# Substitutions in a minibinder for a 2'-5' RNA ligase family protein

The target was a 2'-5' RNA ligase family protein from Lachnospiraceae.

Target sequence: MYLVSVYFDDKSNKIISDYINKIAQKTGNTFMTDNHVPPHLTIMSVEAREEDKLTEVMGKVERYLTKGQIQLVSVGVLLPYVLYVTPVLNLYLEDMIEQVHDMVKNIPEVRMSRYYQPMQCLPHITLGKKLSKEQMQEAFAVMQEQFVPMEVTVSEIGLAKTNPHQDLIRVELND

Starting binder sequence: SIKDVLDLEEELYNRAKKKSKDEVRVYSIFHVIGNGLYAFIYVVVGRKQRVYVYDMDKGKIIGEKEL

A model of the two together, with the target as the first chain:
């Protein structure tokens, strides 16, 4: 299983990381901070037979894709317990997802699902993971008190292997 | 409360899992509409979805729809 994810500029990362850190501080759950996982938005999950062909395709996407903005507008909860924020699915994000799909679909024996599992149709940015039920209540209180809708800038796209997690390639998008 | 939403999500998951061998997912998105806070609770069973609208202020489900 492979994940195609986008990553954000330094200003956006600082703001998102501040929420992640506040949640970790409030809950005592350090899973996100201990694993040094950068803020990201997974746009596609891919099953592929040939990792090298997928990596080659992903190395070329910056020729066709640009940096852009998305709006983070809502807090969400996934059972069992992940806390996240969701973007507006704007034309920029829709276009990016469609272009990546079009580039990947031609690889023999590839299977694609939009967005990150287990919610195949919902783009999201995880702020807390492996939370207990009590920790989720604390994490939600942080977000209820402090979250405001915000704009973030997508600056990079990458490919990662899952279980265990391994970054395969990451490229900066065009200006 | 958020606890009530989490309890409801677990209840909905368990009910759906008993009735179907398909994969079950339950998640919520919270929206501010006017001056109110609402949980949109999605129950996904295979390719079918149902949404419940939970009013955080009133502490109850105020709507539901199969998608």
């Amino acid at each position: 299983m492979y994940l195609v994810s986008v990553y954000f500029d330094d200003k956006s990362n600082k703001i998102i990381s501040d929420y992640i850190n506040k949640i970790a501080q409030k809950t005592g759950n350090t899973f996100m901070t201990d694993n040094h996982v950068p803020p990201h938005l997974t746009i596609m999950s891919v099953e592929a037979r040939e990792e090298d062909k997928l990596t080659e395709v992903m190395g070329k996407v910056e020729r066709y894709l640009t940096k852009g903005q998305i709006q983070l507008v809502s807090v969400g909860v996934l059972l069992p317990y992940v806390l996240y924020v969701t973007p507006v699915l704007n034309l920029y994000l829709e276009d990016m997802i469609e272009q990546v799909h079009d580039m990947v679909k031609n690889i023999p024996e590839v299977r694609m699902s939009r967005y990150y599992q287990p919610m195949q149709c919902l783009p999201h940015i995880t702020l807390g993971k492996k939370l207990s039920k009590e920790q989720m209540q604390e994490a939600f209180a942080v977000m209820q008190e402090q979250f405001v809708p915000m704009e973030v800038t997508v600056s990079e796209i990458g490919l990662a292997k899952t279980n265990p997690h391994q970054d395969l390639i990451r490229v900066e998008l065009n200006d | 409360s958020i606890k009530d939403v989490l309890d409801l999500e677990e209840e909905l998951y368990n009910r759906a899992k008993k009735k179907s061998k398909d994969e079950v997912r339950v998640y919520s998105i919270f929206h501010v509409i006017g001056n109110g806070l609402y949980a949109f609770i999605y129950v996904v069973v295979g390719r079918k979805q149902r949404v419940y609208v939970y009013d955080m202020d009133k502490g109850k489900i105020i709507g539901e729809k199969e998608l």

Every structure and binding effect described here was predicted by computation rather than measured.

## Y27I

In the starting design, the first reference, Y27 on the binder's first strand rested against the target's L78, M119 and L122. The prediction for Y27I was that binding went down, so tyrosine stayed.

The variant could not be placed on the target with confidence. Isoleucine is hydrophobic, but probably too short to cover this patch as a ring does.

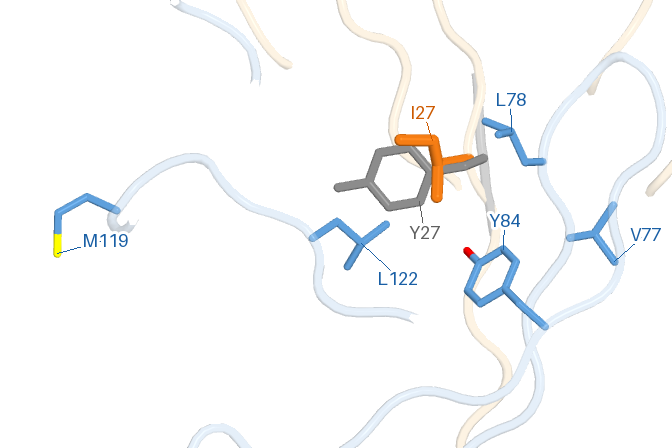
Y27I near target V77, L78, Y84, M119 and L122, with the old side chain gray, the new one orange and target residues blue. In every panel, a dashed line is a polar contact in that particular model; a bond that most other predictions lack is treated as absent in the text.

## E10Y

E10, on the binder's first helix, touched target L79, hydrogen-bonded to Y81 and formed a salt bridge with K133. The predicted effect of E10Y on binding was detrimental, and it was dropped.

No reliable binding geometry emerged. Tyrosine removed the negative charge and added bulk, either of which could have upset these contacts.

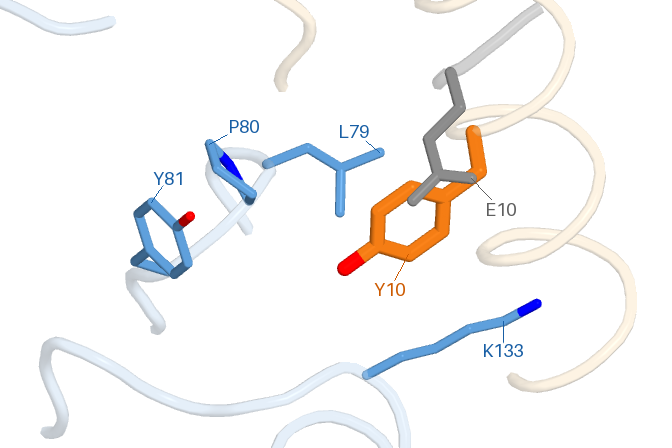
E10Y beside target L79, P80, Y81 and K133.

## S28A

The backbone of the binder's S28, in the first strand, hydrogen-bonded to target Y84 and to the backbone of V77. In the model, S28A seemed binding-neutral, and the reference kept serine.

Alanine made both bonds, although binder Y27 lost contact with target M119. Because the bonds came from the main chain, the hydroxyl was apparently dispensable.

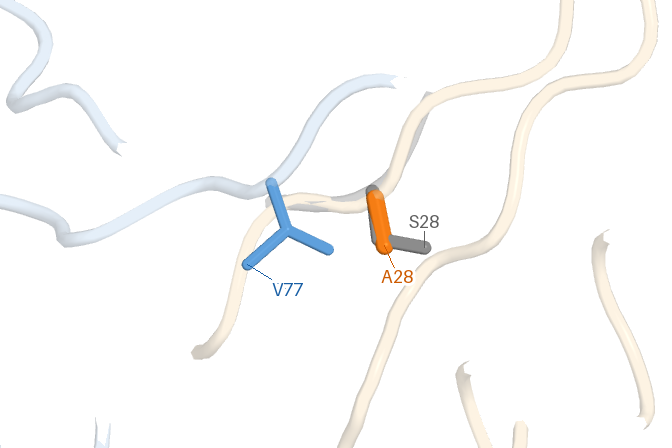
S28A next to target V77.

## D7E

D7, in the binder's first helix, formed a salt bridge with target K133. In the D7E variant, predicted binding was about as strong as in the reference, which stayed unchanged.

The longer glutamate only grazed K133. Elsewhere, binder V26 gained contact with target L79, and binder H31 lost its hydrogen bond to target S74. This salt bridge may have mattered little, perhaps because binder E10 also paired with K133.

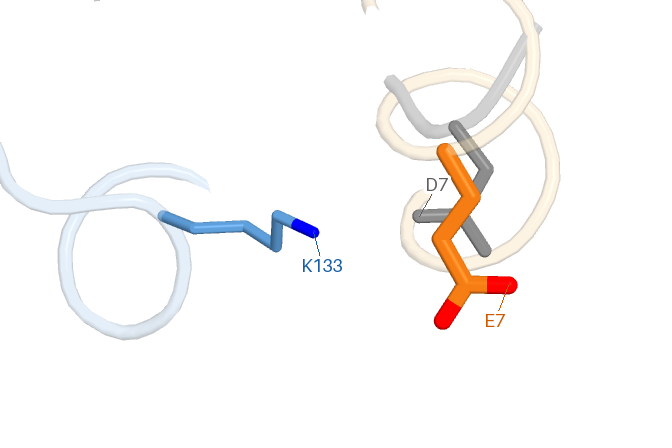
D7E next to target K133.

## I2F

Near the start of the same helix, binder I2 lay against target Q137 and F140. For I2F, computed binding came out flat, so isoleucine remained.

Phenylalanine kept those partners and reached target V77 and M136, while binder E9 and V26 gained packing against target L79. However, binder Y13 lost L79 and binder F30 lost V77, so gains and losses may have cancelled.

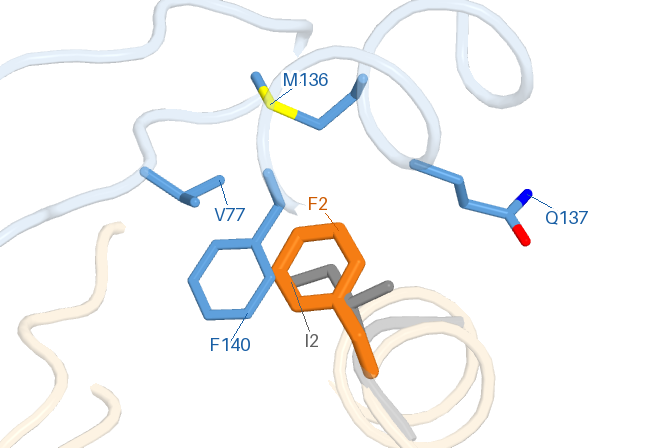
I2F among target V77, M136, Q137 and F140.

## Y27F

Y27F removed the hydroxyl from the binder ring that covered target L78, M119 and L122. Its modelled effect on binding was neutral, and it was not adopted.

Phenylalanine held all three contacts, while binder V26 and V44 picked up target L79 and Q120, respectively. Together with Y27I, this suggested that the ring mattered more than its hydroxyl.

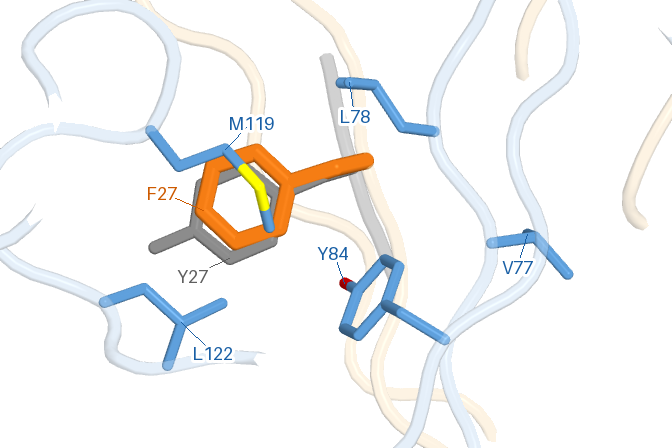
Y27F with target V77, L78, Y84, M119 and L122.

## F30L

F30, in the binder's first strand, made a backbone hydrogen bond with target V75 and nestled against V77 and F140. F30L appeared to hurt predicted binding and was set aside.

The variant's position on the target was uncertain. Leucine is smaller and lacks a flat face, so it may have fitted poorly against target F140.

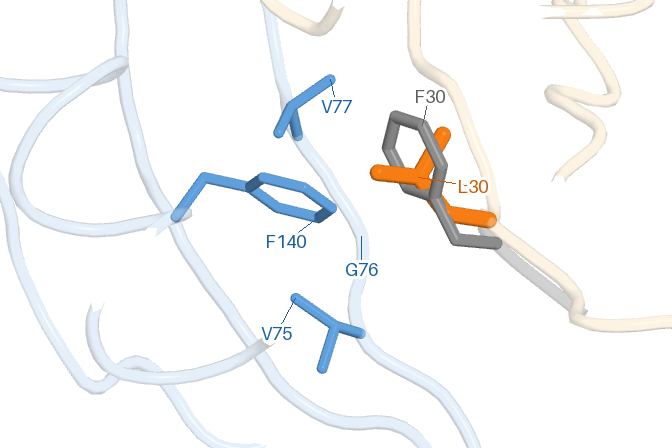
F30L near target V75, G76, V77 and F140.

## K3Q

K3, on the binder's first helix, leaned on target Q137. In the K3Q variant, modelled binding was weaker than in the reference, so lysine stayed.

Glutamine formed a hydrogen bond to Q137, so the contacts did not readily explain the loss. An exposed hydrogen bond often earns little, because water competes for both partners.

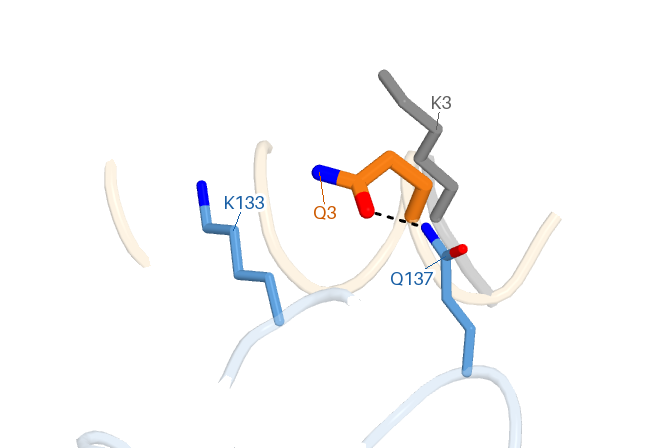
K3Q beside target K133 and Q137.

## S28H

S28H put a ring where the binder's serine had bonded through its backbone to target V77 and Y84. The prediction was that binding fell sharply, and the substitution was discarded.

No dependable arrangement of the complex was found. Since alanine was tolerated, size was the likely problem: histidine may have kept the paired strands apart.

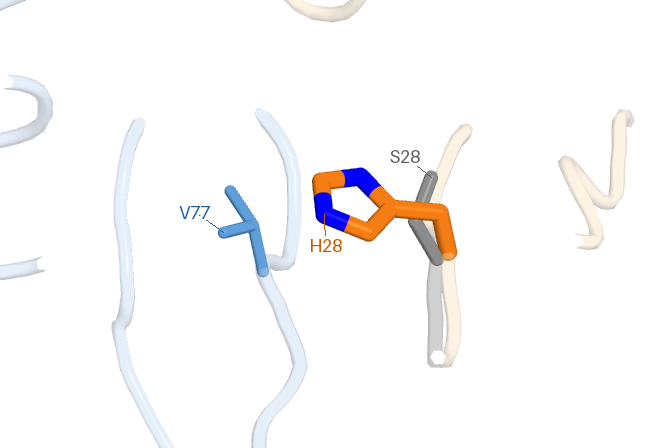
S28H next to target V77.

## L6K

L6, on the binder's first helix, was tucked against target Y81, K133 and M136. The computed effect of L6K on binding was severely detrimental, and leucine was retained.

The model could not dock this variant convincingly. Lysine would probably have buried a positive charge in a largely nonpolar site, close to the target's own K133.

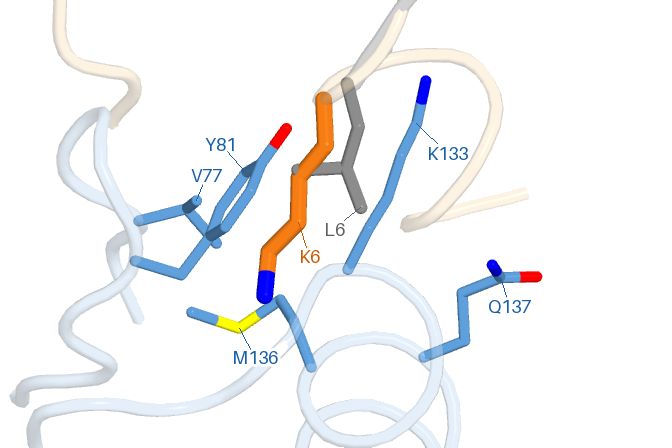
L6K, laid onto the earlier design's pose, with target V77, Y81, K133, M136 and Q137.

## R25T

R25, in the binder's first strand, touched P118 in a target loop. R25T seemed to help predicted binding, and this variant became the reference.

Threonine kept the P118 contact, binder V44 joined it there, and binder V26 settled against target L79. Threonine's branched side chain favors strands, so it may have steadied this segment and allowed a closer fit.

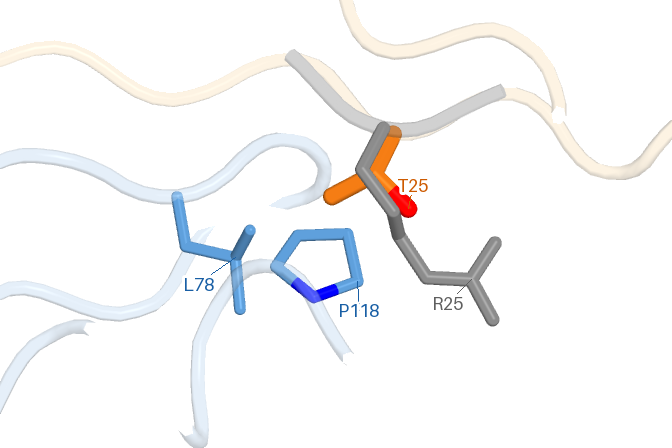
R25T beside target L78 and P118.

## L6H

With T25 in place, binder L6 still sat against target Y81, K133 and M136. In the L6H variant, predicted binding was far weaker than in the reference, so it went no further.

The bound position was too uncertain to read contacts from. Histidine is mostly uncharged but polar, so together with L6K it pointed to a need for a hydrophobic side chain.

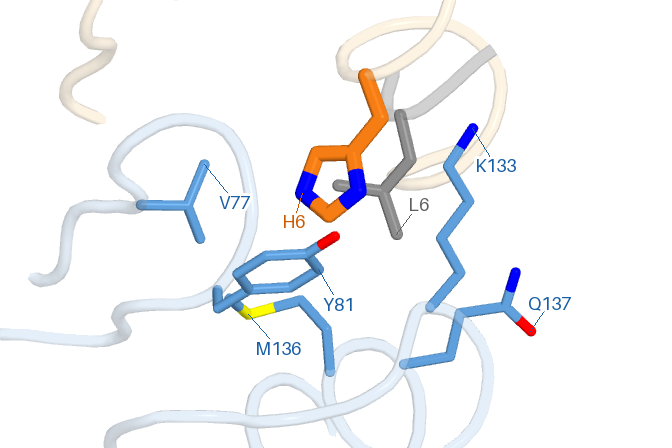
L6H among target V77, Y81, K133, M136 and Q137.

## F30N

F30N placed a small amide where the binder's phenylalanine had met target V77 and F140 and paired with the backbone of V75. Computed binding went down steeply, and phenylalanine stayed.

Asparagine kept the backbone bond, added a hydrogen bond to the V75 backbone and still touched F140. It did not pack against V77, and binder V44 lost target P118. As with leucine, a smaller side chain apparently could not replace the ring's broad nonpolar surface.

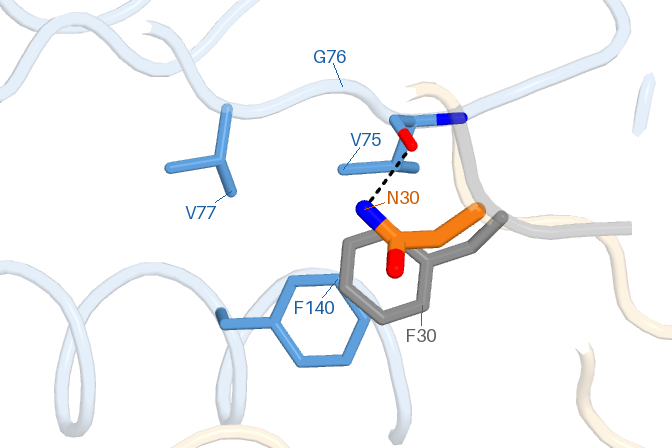
F30N near target V75, G76, V77 and F140.

## E9M

E9, on the binder's first helix, only brushed target V77 and L79. The predicted effect of E9M on binding was strongly favorable, and it joined R25T in the reference.

Methionine packed against both residues, while binder Y13 lost contact with target L79. The likely benefit came from replacing a charge beside a hydrophobic patch with a flexible nonpolar chain that could cover it.

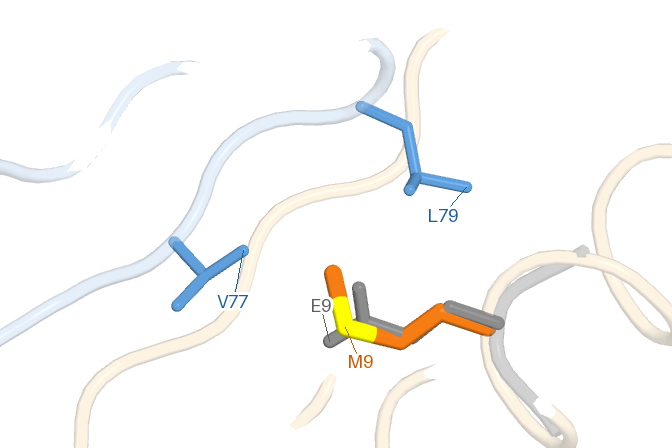
E9M beside target V77 and L79.

## K48R

K48, on the binder's third strand, had no lasting contact with the target. K48R looked binding-neutral in the prediction and was not kept.

Arginine did not engage the target either, so preserving the charge at this spot probably changed little.

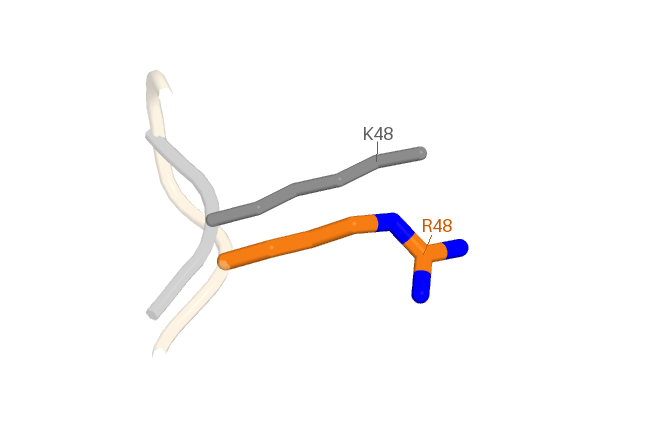
K48R, with no target residue close enough to be drawn.

## The final design: R25T+E9M

The best design overall was R25T+E9M, with a confidently modelled interface and far better predicted binding than the start.

Final sequence: SIKDVLDLMEELYNRAKKKSKDEVTVYSIFHVIGNGLYAFIYVVVGRKQRVYVYDMDKGKIIGEKEL

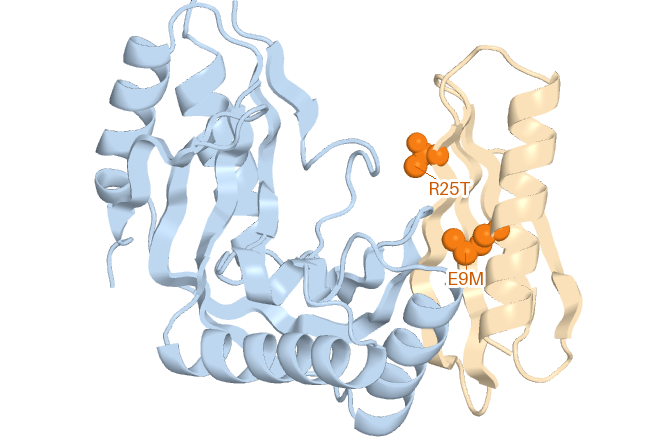
The whole final complex, with the target pale blue, the binder pale orange and the R25T+E9M side chains as orange spheres.

## What this target wants from a binder

The predictions favored a binder strand whose positions 26, 28 and 30 paired with the backbone of target L79, V77 and V75. Along that strand, they preferred threonine to arginine at 25, an aromatic ring at 27, a small residue at 28 and phenylalanine at 30.

On the binder's helix, they favored leucine at 6 against target Y81, K133 and M136, and methionine at 9 over target V77 and L79. Binder E10, paired with target K133, and binder K3 were both worth keeping, though each faced only one alternative. Positions 2 and 7 tolerated the similar residues tried.

The changes to avoid most, by these predictions, were polar side chains at binder positions 6 and 30 and bulk at 28. Extra hydrogen bonds did not guarantee better predicted binding, and the largest gain came with covering a hydrophobic patch that the binder had hardly used.